# Minibinder design review: Bacteroidota thioredoxin

The target is thioredoxin from Bacteroidota.

Target sequence: MKAIQNIEEYNQLIANSNNTPVLLDFYADWCGPCQTLLPTVEKLSKEYEGKVTIQKVNIEAVPELATLHKVRSIPNLVFIKNEKVVNTHIGLASEADLRTNLDTLSN

Starting binder: QVRLDVTKKGFIYTDEEGEEEEGPVEVDADYDEDIIIQPVIFKAMQYVLKKMKIKDKEKKKQLYKQLEKEITSKLKKGEPVTVIIKQ

Folding the sequences together gives this model.
């Protein structure tokens, strides 16, 4: 699963969201719940390849993106379609809930 | 050692010399549910990282674990939230 390195990669990803919706996982290395969620998001990123582009954002590496999305807690999952945020999820999520949201996003 | 207090009026940071500094006021005193505890932990982590200028990855992980455990426990019990942080 790819980690966004800068705002330029983000802008390209948003532009491509007109074709393939995007899930962003905002995290930090020190965040225990983020590390608990990561394996599930990684698994789903492979499973949804071609249907939803799933990438992660380290809030310390790219703080401007955390500010842009007004991230007030992590993990924070941001669902993007057609260049717009259509849903957000704060905190841990079950695989079942994530699949439901990803299926909705991709339809 | 450094001291962080989570109060209805915000964070109060006491440095190693005993000098107090008031932090952000965005702490809601009515923390009764799990869904609002994580924002408090997150804000506390960001504030302390900035004040103490912690760069070391392992120290950050230890700090987060301490803040998560102590803030969660004390907020759920309705106790005063005071966290002592060793450098």
């Amino acid at each position: 699963m790819k980690a966004i390195q800068n705002i330029e990669e983000y802008n390209q990803l948003i532009a491509n969201s007109n074709n393939t919706p995007v899930l962003l996982d905002f995290y930090a290395d020190w965040c225990g719940p983020c590390q608990t969620l990561l394996p599930t998001v990684e698994k789903l990123s492979k499973e949804y390849e071609g249907k939803v582009t799933i990438q992660k954002v380290n809030i310390e590496a790219v703080p401007e993106l955390a500010t842009l999305h007004k991230v007030r807690s992590i993990p924070n999952l941001v669902f993007i379609k057609n260049e717009k945020v259509v849903n957000t999820h704060i905190g841990l999520a079950s695989e079942a809930d994530l699949r439901t949201n990803l299926d909705t996003l991709s339809n | 050692q450094v001291r962080l207090d989570v109060t209805k009026k915000g964070f109060i940071y006491t440095d190693e010399e005993g000098e107090e500094e008031e932090g952000p006021v965005e702490v809601d005193a009515d923390y009764d549910e799990d869904i609002i505890i994580q924002p408090v932990i997150f804000k506390a982590m960001q504030y302390v990282l900035k004040k103490m200028k912690i760069k070391d990855k392992e120290k950050k992980k230890q700090l987060y674990k301490q803040l998560e455990k102590e803030i969660t426990s004390k907020l759920k019990k309705g106790e005063p939230v005071t966290v002592i942080i060793k450098q």

All structures here are model-generated, and every effect on binding is predicted from them rather than measured.

## Design 1: E26N and M45F

With E26N and M45F in the starting binder, computed binding goes down. The binder's M45, on helix 1, rests against target W30, while its loop residue E26 has no consistent partner. A rigid phenyl ring may fit beside W30 less easily than flexible methionine, but the new complex cannot be modelled reliably and the two effects cannot be separated. The starting binder remains the incumbent, the best design so far.

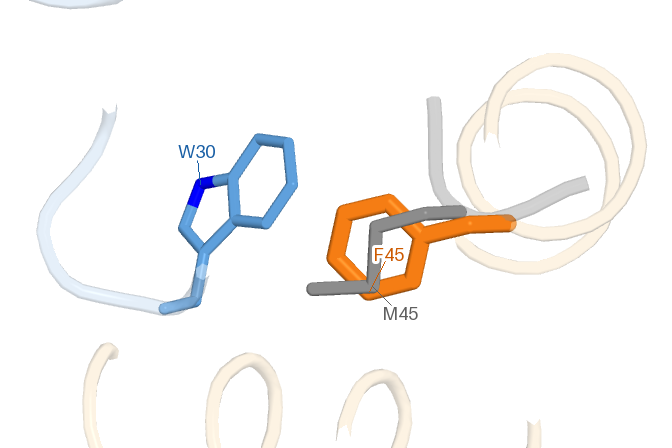
M45F beside target W30, with the old side chain in gray, the new one in orange and the target in blue. In every panel, a dashed line is a polar contact in that particular model; the discussion ignores those that don't recur across predictions.

## Design 2: K60Q and Y64L

Two replacements on helix 2, K60Q and Y64L, send computed binding sharply down. In the incumbent, K60 lies against target W30 and forms a salt bridge with target E60, while Y64 covers target W30, C31 and P33. Glutamine lacks the charge and leucine the broad ring, so either could be costly, though no dependable binding arrangement emerges to show which. Neither is kept.

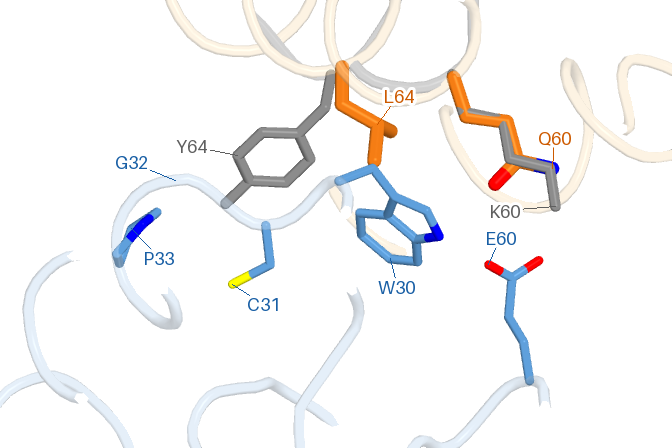
K60Q and Y64L laid onto the incumbent's pose, with target W30, C31, G32, P33 and E60.

## Design 3: F42E and Y64I

F42E together with Y64I brings computed binding down, and the incumbent stands. The binder's F42 reaches from helix 1 into a patch formed by target W30, I59, R72, S73 and I74. Burying a carboxylate in this partly hydrophobic site is probably unfavorable, even with an arginine nearby. The design also gives up the Y64 ring, however, and its placement on the target is uncertain.

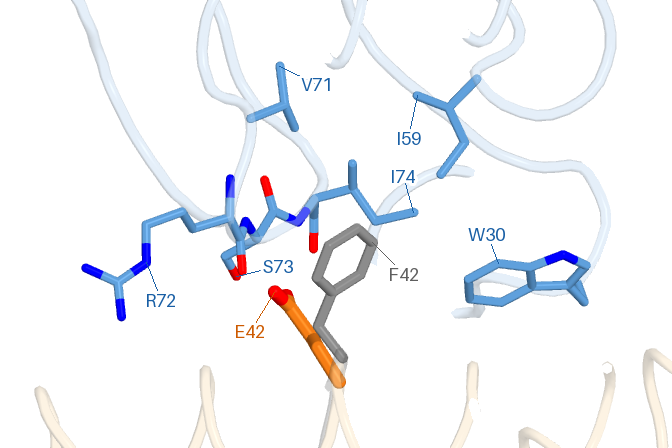
F42E superimposed on the incumbent's pose, among target W30, I59 and V71 through I74.

## Design 4: L49N and Y64A

When L49N is paired with Y64A, computed binding goes down. Both original side chains touch target W30, L49 from helix 1 and Y64 from helix 2. A polar asparagine and a small alanine would offer its indole ring less nonpolar surface. This is an inference from the old contacts, since the new ones cannot be established. The incumbent is unchanged.

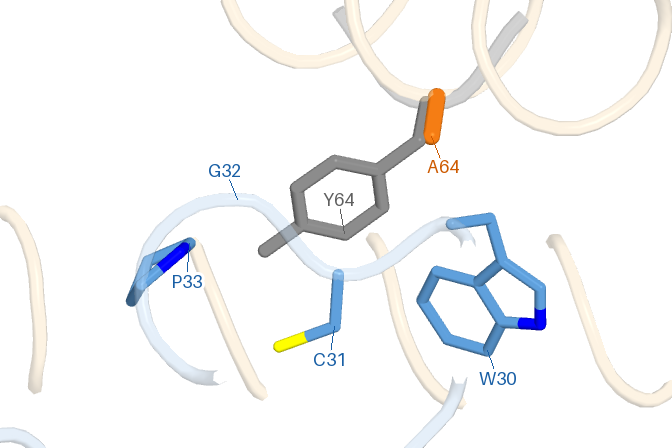
Y64A with target W30, C31, G32 and P33.

## Design 5: I35Q and L49I

With I35Q and L49I, both on helix 1, computed binding goes up. Binder position 35 makes no lasting contact before or after, and I49 meets target W30 as leucine did. Isoleucine may fit the ring better, or glutamine may suit its surroundings in the binder, but the contacts do not explain the gain. Both replacements enter the incumbent.

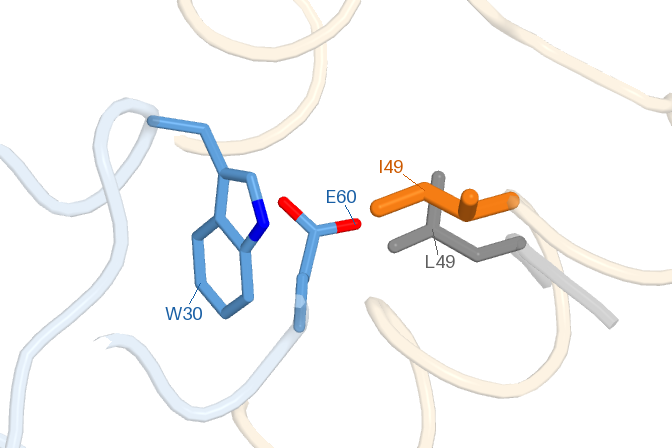
L49I with target W30 and E60.

## Design 6: Q38H and F42N

Q38H and F42N, also on helix 1, take computed binding down. The binder's Q38 only grazes target S73, whereas F42 spans the patch between target W30 and I74. Trading that hydrophobic ring for a short polar amide seems the likelier cause, although the replacements come together and yield no trustworthy model of the complex. Both are dropped.

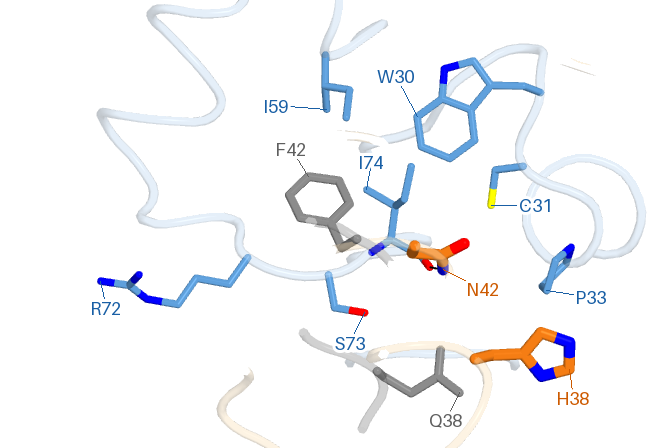
Q38H and F42N near target W30, C31, P33, I59 and R72 through I74.

## Design 7: F42V and K61E

Combining F42V with K61E leaves computed binding about level. Binder V42 keeps target W30 and I74 but no longer reaches I59, R72 or S73. On helix 2, E61 leans on target W30 as lysine did. Elsewhere, binder Q38 gains a hydrogen bond to the backbone of target I74, and binder P39 settles against target R72. These additions may offset the lost ring, suggesting that a smaller hydrophobic residue can serve at position 42. The incumbent retains F42 and K61.

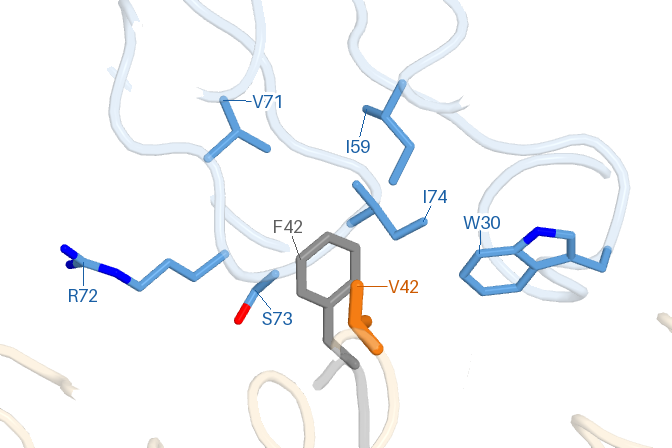
F42V among target W30, I59 and V71 through I74.

## Design 8: D28I and P39A

After D28I and P39A, computed binding goes up by a large margin, making this design the incumbent. Binder loop position 28 only brushes target R72 with either side chain. In helix 1, P39 has a similarly faint contact with R72, which A39 extends to target S73. Such small differences hardly account for the gain. Alanine may stabilize the helix by restoring the backbone NH that proline lacks, but this design does not isolate its effect.

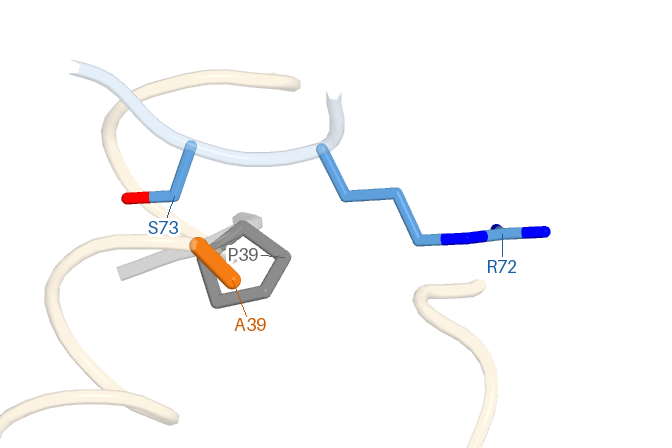
P39A beside target R72 and S73.

## Design 9: G23V and I28D

Adding G23V and restoring aspartate through I28D moves computed binding up. Where I28 skimmed target R72, D28 now forms a salt bridge with it, while binder E26 loses its own bridge to that arginine. Binder position 23, on strand 3, has no stable target contact either way. The new charge pairing may help, as may valine's preference for strands. Both are carried forward, and the gain without I28 hints that P39A mattered in the previous design.

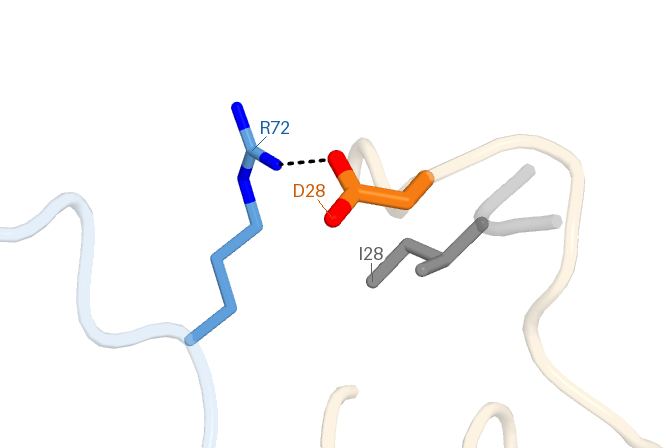
I28D with target R72.

## Design 10: K60F

K60F alone drives computed binding far down. Phenylalanine still touches target W30 and E60, but the salt bridge to E60 disappears, and binder I49 loses contact with W30. Lysine appears to suit this site because it offers a hydrocarbon stem to the indole and a positive tip to the carboxylate. A phenyl ring supplies only the nonpolar part. K60 stays.

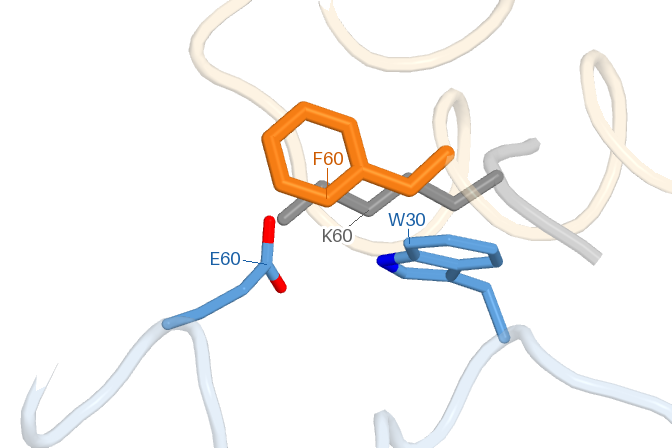
K60F beside target W30 and E60.

## Design 11: K57E and K60V

With K57E and K60V on helix 2, computed binding goes down steeply. The incumbent's K57 forms a salt bridge with target D29, whereas E57 puts a like charge beside it. Binder V60 still meets target W30 but cannot pair with target E60. Binder I49 also slips off W30, and a new contact between binder Y64 and target G32 evidently does not compensate. The likely lesson is that these two target acids favor positive partners. Both lysines are retained.

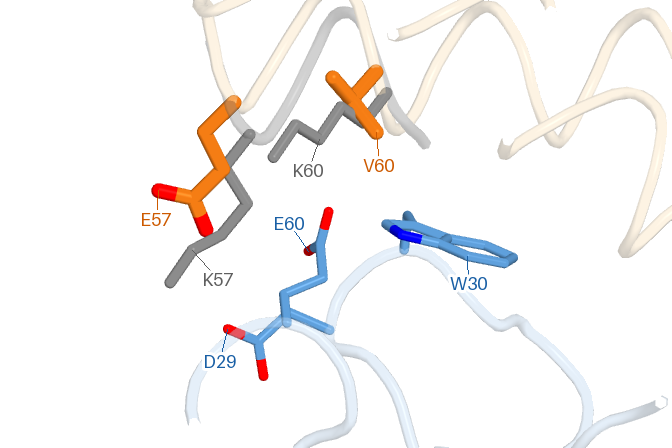
K57E and K60V with target D29, W30 and E60.

## Design 12: K53G

The loop replacement K53G leaves computed binding essentially unchanged. Neither lysine nor glycine engages the target consistently from here, which fits a position that contributes little to the interface. The incumbent keeps K53.

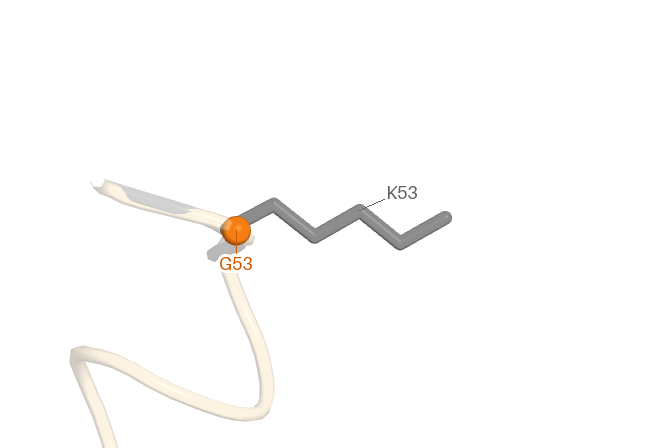
K53G, with no target residue close enough to be drawn.

## Design 13: Q38R

On introducing Q38R, computed binding goes down. Arginine makes only glancing contact with target S73, just as glutamine does, and finds no salt bridge. On the other helix, binder Y64 loses its contact with target P33. The longer, charged side chain may shift how the binder sits without adding anything in return. Q38 is kept.

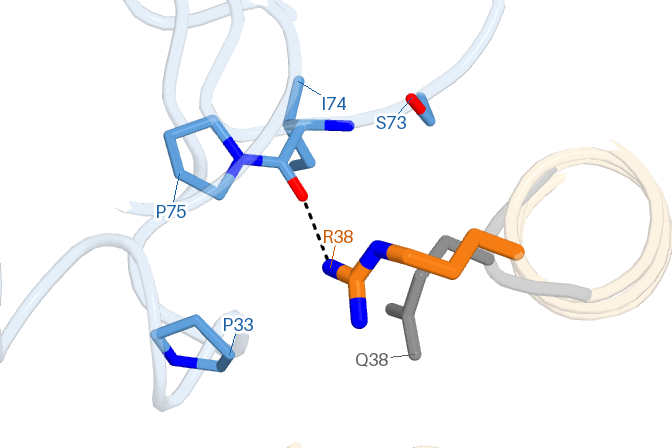
Q38R with target P33, S73, I74 and P75.

## Design 14: A39Q and F42A

A39Q and F42A together pull computed binding a long way down. The incumbent's F42 nestles among target W30, I59, V71, R72, S73 and I74, a surface that a methyl group could scarcely cover. Meanwhile, glutamine adds bulk where A39 lightly meets target R72 and S73. A gap at one position and crowding at the other are both plausible, but the modelled complex is too uncertain to decide. Neither replacement is adopted.

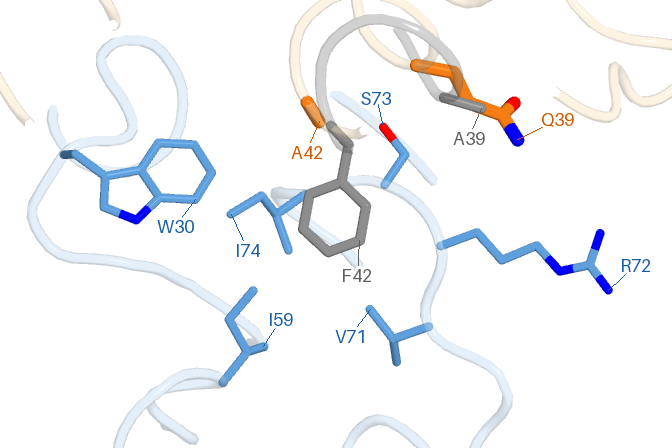
A39Q and F42A among target W30, I59 and V71 through I74.

## Design 15: A39H

With A39H as the only replacement, computed binding goes down sharply. Histidine lies against target R72 and donates a hydrogen bond to its backbone, a closer engagement than alanine makes. Yet the light touch on target S73 is gone, and binder F42 loses target V71. The larger side chain may disturb the seating of helix 1, costing more than the hydrogen bond returns. The incumbent holds.

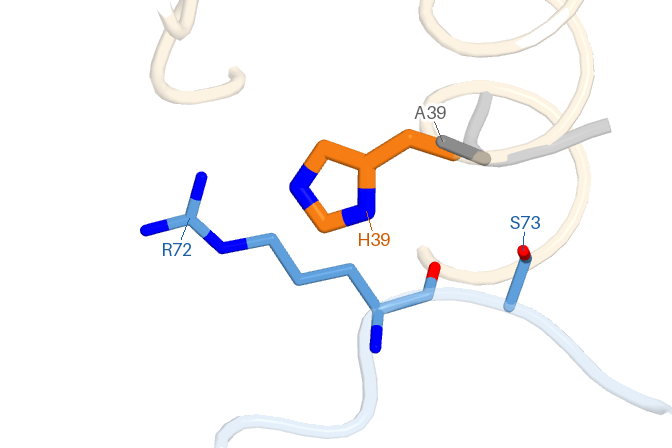
A39H beside target R72 and S73.

## Design 16: E26H and A39W

The pair E26H and A39W takes computed binding far down and is not retained. In the incumbent, E26 makes a backbone hydrogen bond with target R72, and A39 sits at the edge of the same residue. The new design has no convincing placement on the target. Crowding by tryptophan would agree with the glutamine and histidine results at position 39, although E26H may contribute.

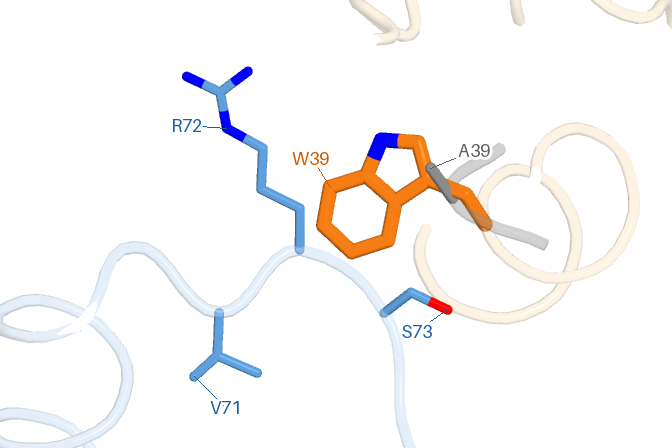
A39W with target V71, R72 and S73.

## Design 17: Y31W

With the loop replacement Y31W, computed binding goes up. Binder Y31 rests on target I90, and W31 preserves that contact while also reaching target R72. The larger indole probably spans the two, offering a nonpolar surface to the isoleucine and an aromatic face of the kind arginine often favors. This design becomes the incumbent.

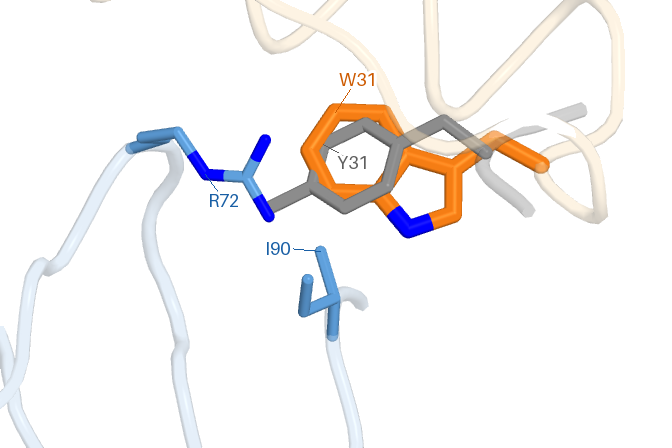
Y31W with target R72 and I90.

## The combined replacements: G23V, Y31W, I35Q, P39A and L49I

Design 17 is the best overall. Its computed binding is far above that of the starting binder, and its interface is predicted with confidence. Position 28 has returned to its original aspartate.

Final binder: QVRLDVTKKGFIYTDEEGEEEEVPVEVDADWDEDQIIQAVIFKAMQYVIKKMKIKDKEKKKQLYKQLEKEITSKLKKGEPVTVIIKQ

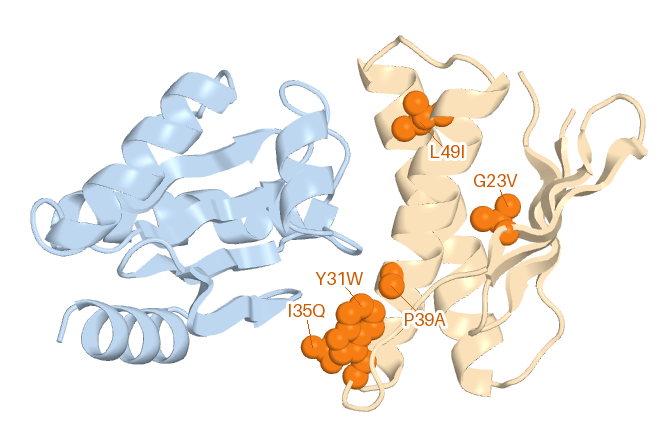
The final complex, with the target in pale blue, the binder in pale orange and the side chains that differ from the start as orange spheres.

## What this target wants from a binder

The predictions favor a nonpolar surround for target W30, supplied by binder F42, M45 and I49 on helix 1 and by K60, K61 and Y64 on helix 2. Position 42 also reaches target I59 and V71 through I74, and appears to need a hydrophobic side chain. Valine is tolerated there alongside K61E, whereas designs with glutamate, asparagine or alanine lose ground. So do all those that remove M45 or Y64, though each of these designs carries a second replacement.

Around that center, the models prefer complementary charges: binder K57 against target D29, binder K60 against target E60, and binder D28 against target R72. The evidence is clearest at K60, where hydrophobic contact alone is a poor substitute. A large aromatic at binder position 31 is favored, with tryptophan linking target R72 and I90.

Predicted binding is best with a small, helix-friendly alanine at binder position 39. The changes to avoid are added bulk there, arginine at 38, polar or very small residues at 42, and loss of the positive charges facing the target's acids.